# A nanobody at the surface of TsaE

The starting design is a 116-residue nanobody that sits across strands, loops and a helix of its target, the tRNA threonylcarbamoyladenosine biosynthesis protein TsaE from Flavobacteriales. All structures and binding effects here are computed rather than measured.

Target sequence: MIIEIENESALKQAAEKLISTYGLGVYAFKGDMGAGKTTFIRNILHYIGISDFEGSPTFAIIQCYGGTNLIYHLDCYRIENQAEGFDIGLFELFTDSAYFFIEWPEKIESFLPTNVIWVYIRKEENSEKRIIEITHDNQP

Starting design: EVQLVESGGGLVQAGGSLGLSCSASGLDADELWMGWYRQAPGKQREFVARILDNGDIFYADTVKGRFTISRDNAKNTVYLQMNSLKPEDTAVYYCSSLGSSLKMYWGQGTLVTVSS

Folding the sequences together gives this model.
Amino acid sequence: MIIEIENESALKQAAEKLISTYGLGVYAFKGDMGAGKTTFIRNILHYIGISDFEGSPTFAIIQCYGGTNLIYHLDCYRIENQAEGFDIGLFELFTDSAYFFIEWPEKIESFLPTNVIWVYIRKEENSEKRIIEITHDNQP
Amino acid sequence: EVQLVESGGGLVQAGGSLGLSCSASGLDADELWMGWYRQAPGKQREFVARILDNGDIFYADTVKGRFTISRDNAKNTVYLQMNSLKPEDTAVYYCSSLGSSLKMYWGQGTLVTVSS
């Protein structure tokens, strides 16, 4: 699925389509710094009922939101060594019936489950347009 | 150092009830939730129940309506009341906690055996 984003209204619609298509699960966001990953996650969180988004948890690494469904927002940017103290439970965490929104997923790739929803975000050259490409498979 | 210590495991007949407790010490101020996982013989460890720092509670579908999680903040203790127990509830039950630095903590586990 490929979605072209020209403005905030298109971004909100993309968030609705993503969540309504896939539901609960693990969403891994890839893209260069400044491509719009955190802004898209804010729109996703707003769609699913979180109005007080506090930004990416870059220093805290993980933020948790409650309500009808459990929601995790991970920012793995600062993770330098995957063996550092969290590998013993991360597999179990991802088995939860919850939303997981993961920035910089390559930092924890060895812990990701099967059936990840991959969200690729890029800015087109010489344009304010963003392209969001969504893939969902058993990724060999 | 974070330490989680479970108690209350044992043998119980199907249809019976059992209460587990988990005493926590050394928890970070940034703790996101405490909860319970279980591991049956030959199976992967699975989520059972958790209580968030703000008091929100979540259950696995397989235990909804039968299990109740609660927390005594003054004692840093989490409880799991298990009612209407079934043989498939037989497992080692682990207390668990998640901190904001993506650090998970585990207890040693307590065995619950449900006989038919």
């Amino acid at each position: 699925m490929i979605i072209e984003i020209e403005n905030e209204s298109a971004l909100k619609q993309a968030a609705e389509k993503l969540i309504s298509t896939y539901g609960l699960g693990v969403y891994a966001f890839k893209g260069d710094m400044g491509a719009g990953k955190t802004t898209f996650i804010r729109n996703i969180l707003h769609y699913i009922g979180i109005s007080d988004f506090e930004g990416s948890p870059t220093f805290a690494i993980i933020q948790c939101y409650g309500g009808t469904n459990l929601i995790y927002h991970l920012d793995c940017y600062r993770i330098e060594n995957q063996a550092e103290g969290f590998d013993i439970g991360l597999f179990e965490l991802f088995t939860d019936s919850a939303y997981f929104f993961i920035e910089w997923p390559e930092k924890i790739e060895s812990f990701l489950p099967t059936n990840v929803i991959w969200v690729y975000i890029r800015k087109e050259e010489n344009s304010e347009k963003r392209i969001i490409e969504i893939t969902h498979d058993n990724q060999p | 150092e974070v330490q989680l210590v479970e108690s209350g495991g044992g043998l119980v007949q199907a249809g019976g009830s059992l209460g587990l407790s988990c005493s926590a010490s050394g928890l970070d101020a940034d703790e996101l939730w405490m909860g319970w996982y279980r591991q049956a013989p030959g199976k992967q460890r699975e989520f059972v129940a958790r209580i968030l720092d703000n008091g929100d509670i979540f259950y696995a579908d397989t235990v909804k309506g039968r299990f109740t999680i609660s927390r005594d903040n003054a004692k840093n203790t989490v409880y799991l009341q298990m009612n209407s127990l079934k043989p498939e509830d037989t497992a080692v039950y682990y207390c668990s906690s998640l901190g904001s630095s993506l650090k998970m903590y585990w207890g040693q586990g307590t065995l619950v055996t449900v006989s038919s």

Numbering runs sequentially along each chain, not by an antibody scheme. The binder's CDR2 loop lies along target residues G67 to L70, and its R50 forms a salt bridge with target D96. CDR1 meets target I62, C64 and Y72. CDR3 pairs its backbone with target I62 and sets L102 among hydrophobic side chains. Each round modifies the best design so far and is compared with it.

## CDR2 and the target's glycine loop

Round 1 replaces D with N at position 56 and F with R at position 58. D56 hydrogen-bonds to the backbone of target G67, while F58 rests on target N69 and L70. After these replacements, the predicted affinity is lower. The variant cannot be placed reliably, and the two effects cannot be separated.

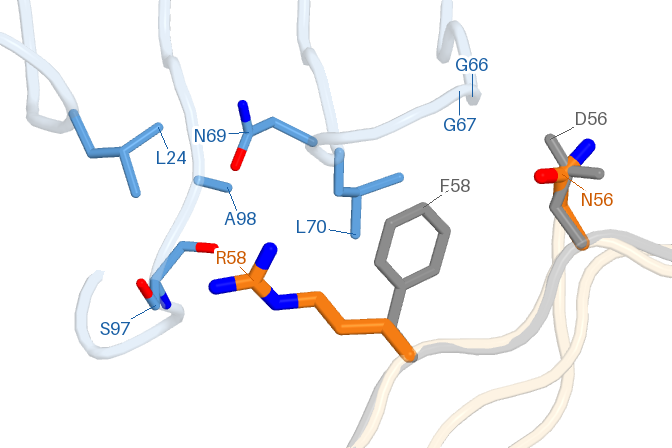
D to N at position 56 and F to R at position 58, overlaid on the earlier pose near target G67, N69 and L70, with old side chains gray, new ones orange and target residues blue. These views use one predicted model apiece and draw its polar contacts as dashes; only those that persist from model to model count as bonds in the text.

Round 2 changes only the ring that covers target N69 and L70: F to V at position 58. This is expected to lower affinity sharply. No dependable pose emerges. Valine is hydrophobic but short and branched, so it may be unable to span the same surface.

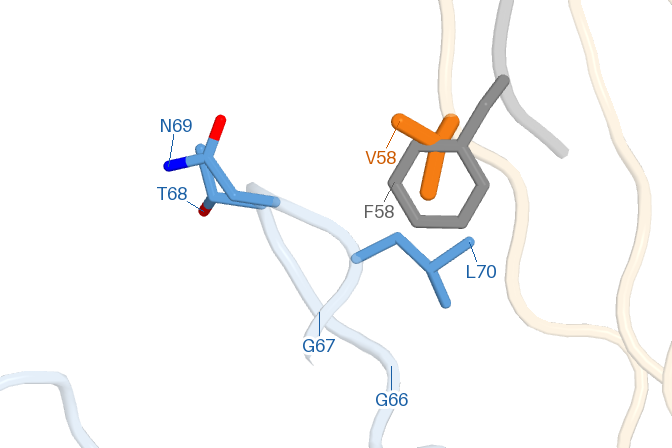
F to V at position 58, beside target N69 and L70.

Round 3 makes the replacements D to Y at position 56 and F to Y at position 58, where the old residues meet target G67, N69 and L70. The predicted change in binding is an increase, and both are carried forward. Y56 lies against target G66 and G67, whose lack of side chains leaves backbone open to a flat ring. Y58 keeps the phenylalanine's contacts and hydrogen-bonds to the backbone of target G67. Either tyrosine, or both, could supply the gain.

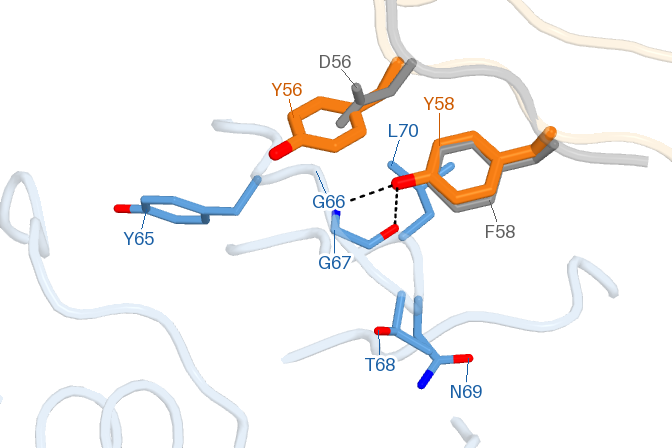
D to Y at position 56 and F to Y at position 58, along target Y65 to L70.

Round 4 tries Y to M at position 58, replacing the residue that bonds to target G67 and covers N69 and L70. Probably, this leaves the modelled binder holding the target far less tightly. Its placement is uncertain. Together with the valine result, this suggests that hydrophobicity cannot substitute for an aromatic ring here.

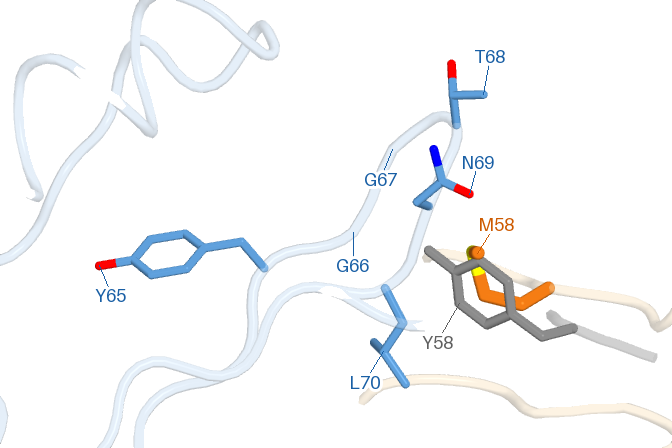
Y to M at position 58, near target G67, N69 and L70.

Round 5 combines N to H at position 54, which has no stable target contact, with Y to W at position 56, which covers target G66 and G67. According to the structural model, binding is essentially unaffected, and neither is kept. H54 grazes target C64 and G66, while W56 covers the same glycines. A larger ring may have little more to gain on this small patch.

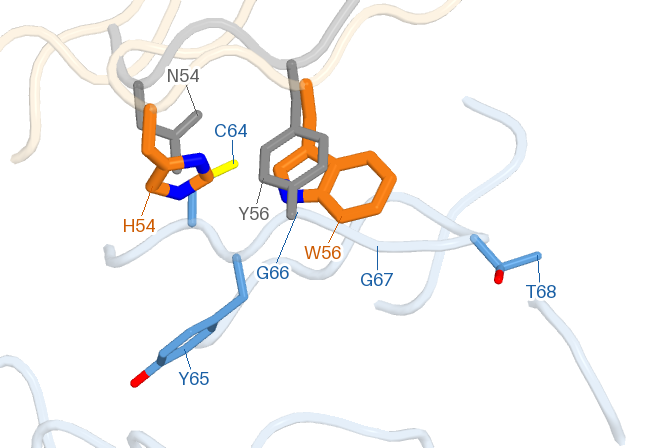
N to H at position 54 and Y to W at position 56, near target C64, G66 and G67.

## CDR3 and the flanking loops

Round 6 changes D to N at position 53, S to N at position 100, S to L at position 101 and M to F at position 104. D53 has no steady partner, and M104 rests on target G89. In the best design so far, S100 only brushes target A60, while S101 shares a backbone hydrogen bond with it. After these replacements, the predicted affinity is higher, and all four are kept.

N100 and L101 both lie against target A60. L101 retains the backbone bond, and N100 makes one to target I62. F104 spreads over target D87, G89, L90 and L93, while N53 stays free. Elsewhere, L52 gains target C64, but Y37, L98 and W106 lose target D96, Y72 and E92, respectively. Fuller helix coverage and backbone pairing plausibly outweigh those losses, though no single replacement can be credited.

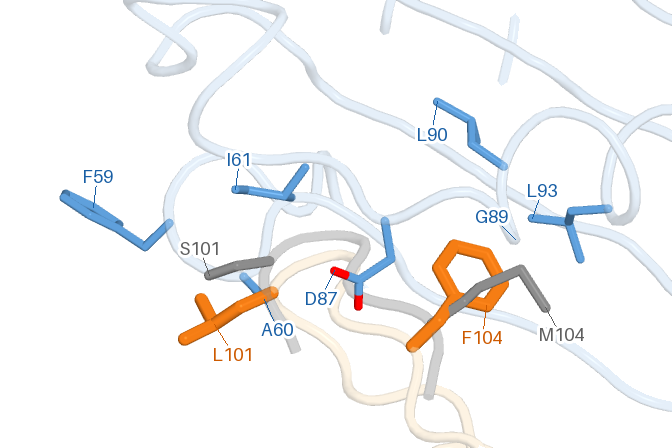
S to L at position 101 and M to F at position 104, near target A60, G89, L90 and L93.

Round 7 pairs Y to N at position 56, over the target's glycines, with N to S at position 100, beside target A60 and I62. The pair is expected to lower affinity. N56 only skims the glycines, and S100 brushes target A60 without the bond to I62. W106 gains target I88, apparently too little to compensate.

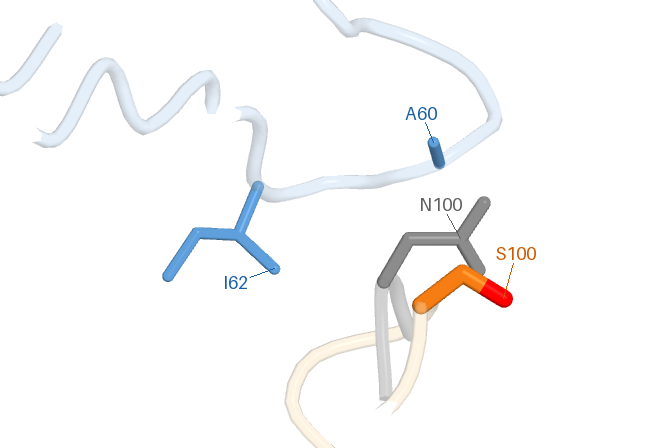
N to S at position 100, with target A60 and I62.

Round 8 combines Y to N at position 56, on the same glycines, with K to Y at position 103, which has no lasting target contact. The computed change in binding is a large decrease. N56 again skims the glycines, Y103 scarcely reaches target E84, and R50 gains contact with target L70. These contacts do not explain the size of the drop.

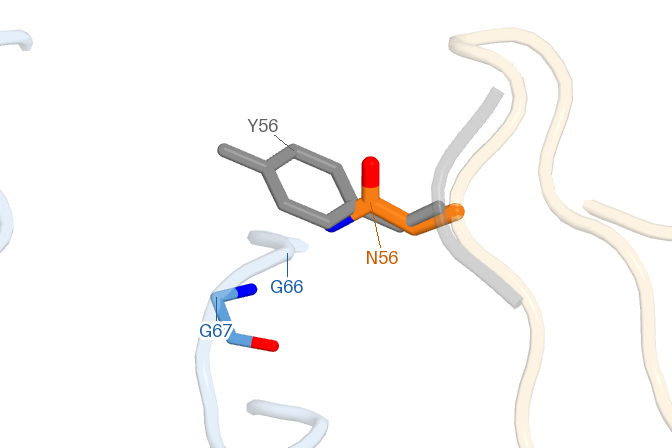
Y to N at position 56, with target G66 and G67.

Round 9 changes L to T at position 32, a CDR1 residue lying on target I62 and C64. Probably, this leaves the modelled binder holding on about as tightly, and leucine stays. T32 has no steady contact, but W33 takes over the vacated surface while giving up its hydrogen bond to target Y72, and Y37 meets target E92. Other residues seem able to compensate for the smaller side chain.

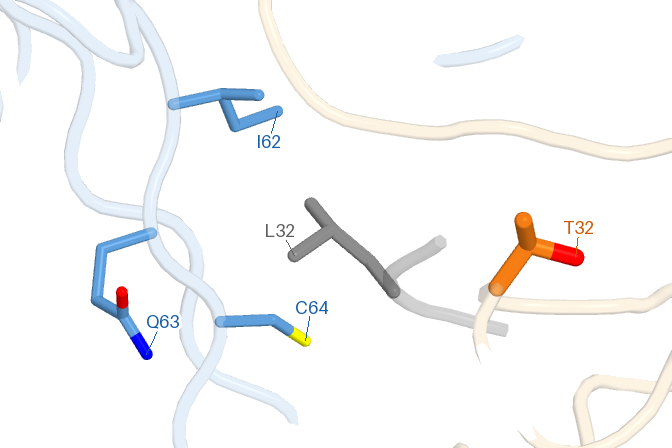
L to T at position 32, near target I62, Q63 and C64.

Round 10 changes Y to H at position 58, against target G67, N69 and L70, and F to I at position 104, against target D87 and the helix. According to the structural model, binding decreases greatly. H58 keeps the hydrogen bond but loses target N69, and I104 retains only target G89 and L93. L101 also stops packing against target A60, although R50 gains target L70. Reduced coverage at either site could be responsible.

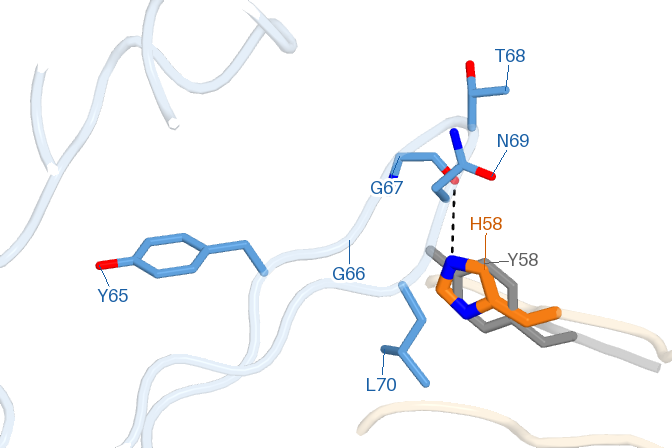
Y to H at position 58, beside target G67, N69 and L70.

Round 11 isolates Y to N at position 56, the ring on target G66 and G67. After this replacement, the predicted affinity is lower. N56 makes only glancing contact, which supports a role for the ring. The drop resembles that of round 7, leaving the contribution of N100 unresolved. It is smaller than in round 8, suggesting that Y103 adds a penalty there.

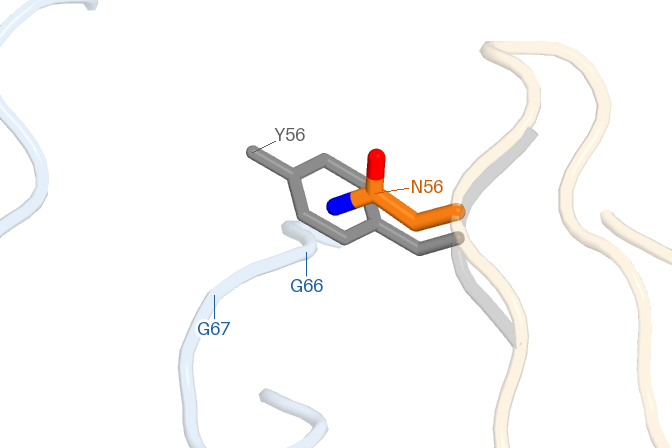
Y to N at position 56, over target G66 and G67.

## The salt bridge and the hydrophobic patches

Round 12 changes L to Y at position 32, R to A at position 50, Y to R at position 56 and Y to S at position 58. L32 touches target I62 and C64, R50 bonds to target Y72 and D96, and the tyrosines line the target's glycine loop. The set is expected to lower affinity greatly. No reliable pose is found. Removing both rings and the salt bridge is a plausible cause, but the individual costs are unknown.

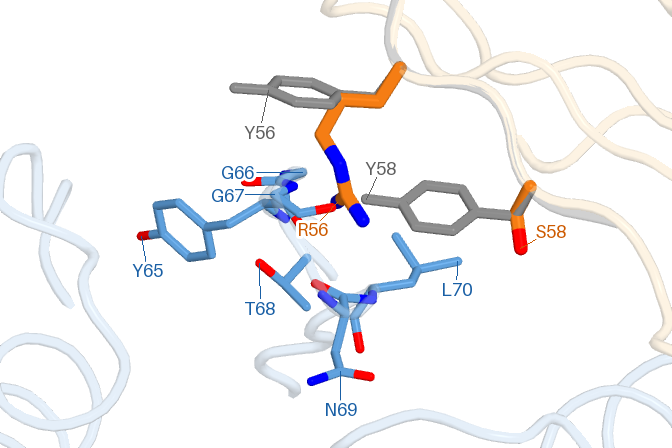
Y to R at position 56 and Y to S at position 58, overlaid on the earlier pose along target Y65 to L70.

Round 13 tries L to Y at position 102 and F to Y at position 104. L102 nestles against target I61, I62 and L90, and F104 covers the adjoining helix. The predicted change in binding is a large decrease, with no trustworthy pose. Extra bulk or poorly satisfied hydroxyl groups may not suit this largely nonpolar surface.

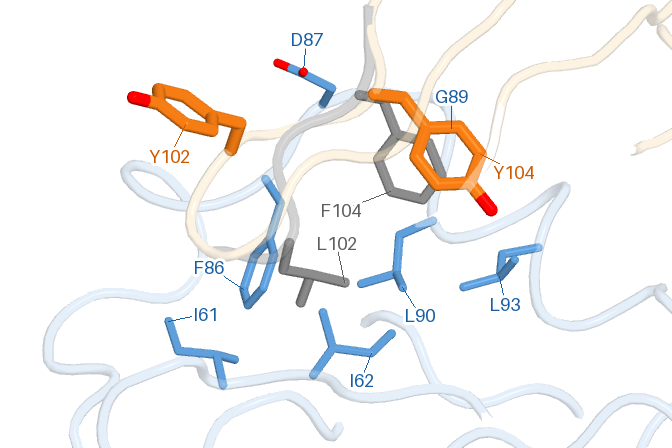
L to Y at position 102 and F to Y at position 104, overlaid on the earlier pose near target I61, I62, L90 and L93.

Round 14 changes R to S at position 50, L to F at position 52, Y to F at position 56 and G to T at position 99. R50 bonds to target Y72 and D96, L52 rests on target C64 and L70, Y56 covers the glycines, and G99 grazes target I62. Probably, the set leaves the modelled binder attached far less tightly. Its pose is unresolved, so crowding and the missing salt bridge are only candidate explanations.

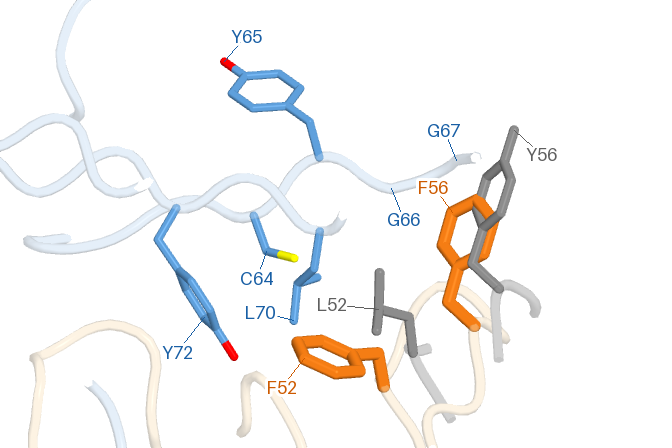
L to F at position 52 and Y to F at position 56, near target C64, G66, G67 and L70.

Round 15 changes G to D at position 99, where glycine lightly touches target I62. According to the structural model, binding increases, and D99 is carried forward. Its own contact remains slight. However, N100 gains a backbone hydrogen bond with target I61, and W106 bonds to target D87. R50 and L101 lose their hydrogen bonds to target Y72 and A60, respectively, and L98 leaves target L93. The benefit seems indirect, perhaps through a change in the loop's preferred shape.

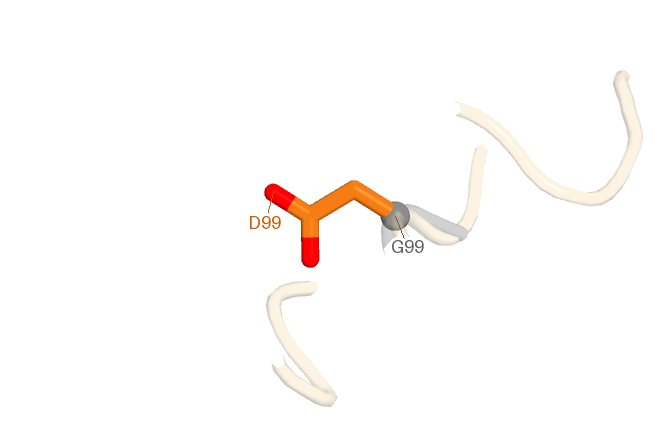
G to D at position 99, with no target residue close enough to be drawn.

Round 16 tries Y to F at position 56, on target G66 and G67. After this replacement, the predicted affinity is about the same, and tyrosine stays. F56 covers the same glycines, so the ring appears to matter more than the hydroxyl.

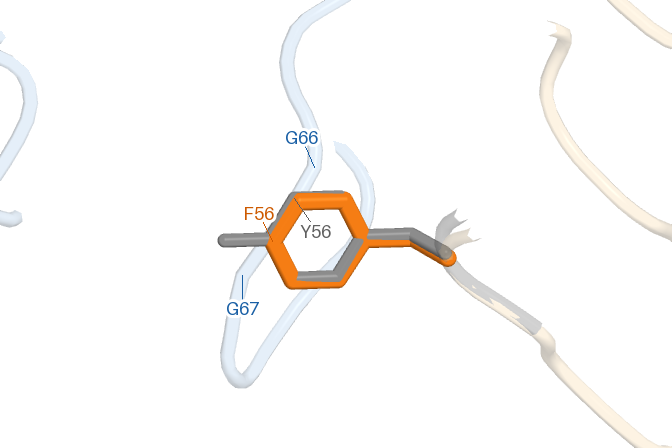
Y to F at position 56, with target G66 and G67.

Round 17 changes L to G at position 102, which now sits among target I61, I62, L74, F86 and L90. This is expected to lower affinity sharply. G102 only brushes target I62 and D87, and W106 loses its bond to target D87. Removing the side chain likely empties a hydrophobic pocket and may also loosen the loop.

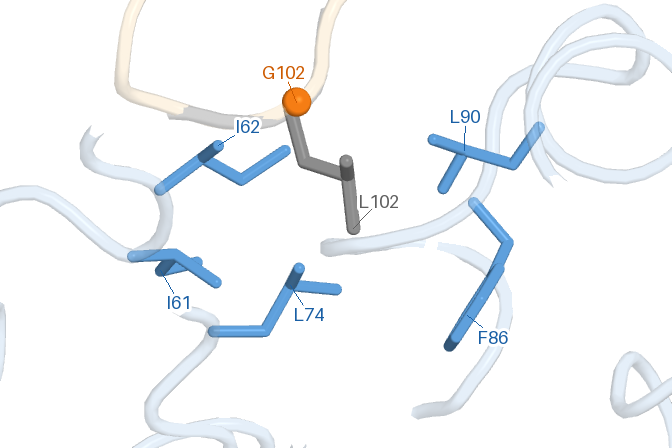
L to G at position 102, among target I61, I62, L74, F86 and L90.

Round 18 tries L to I at position 52, against target C64 and L70. The computed change in binding is essentially none, and leucine stays. I52 keeps the same partners, and R50 regains its hydrogen bond to target Y72. The site seems to accept either branching pattern at this size.

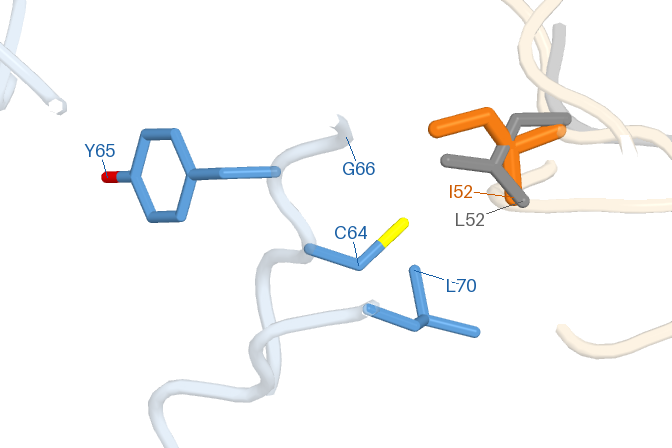
L to I at position 52, beside target C64 and L70.

## The interface as a whole

The best design overall comes from round 15 and is predicted to bind far better than the start, with a confidently modelled interface. It carries N53, Y56, Y58, D99, N100, L101 and F104. Its unchanged framework residue R45 also forms a salt bridge with target E92.

Final design: EVQLVESGGGLVQAGGSLGLSCSASGLDADELWMGWYRQAPGKQREFVARILNNGYIYYADTVKGRFTISRDNAKNTVYLQMNSLKPEDTAVYYCSSLDNLLKFYWGQGTLVTVSS

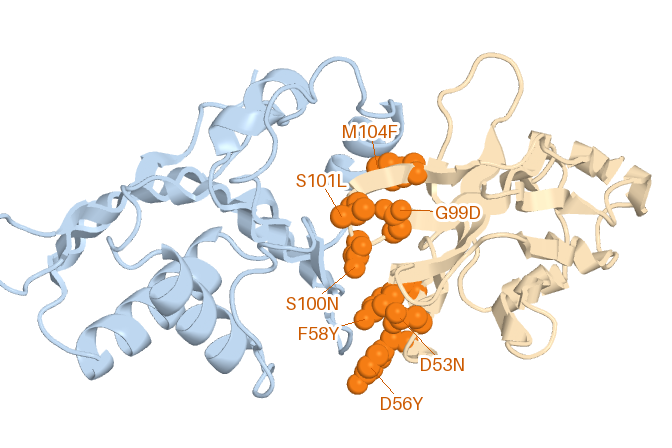
The whole final complex, with the target pale blue, the binder pale orange and side chains that differ from the start as orange spheres.

Against this target, the predictions favor aromatic rings on the glycine loop: Y or F at binder position 56, with W apparently tolerated, and Y at 58, where F also fits. In CDR3 they favor L102 in the hydrophobic pocket, D99, and backbone pairing with target I61 and I62. F104 on the helix and R50 opposite target D96 look worth retaining, though neither is varied alone. Position 52 accepts L or I, and position 32 accepts L or T.

The predictions disfavor N at binder position 56, V or M at 58, G at 102, and tyrosines at 102 and 104 together. Y at 103 is also suspect.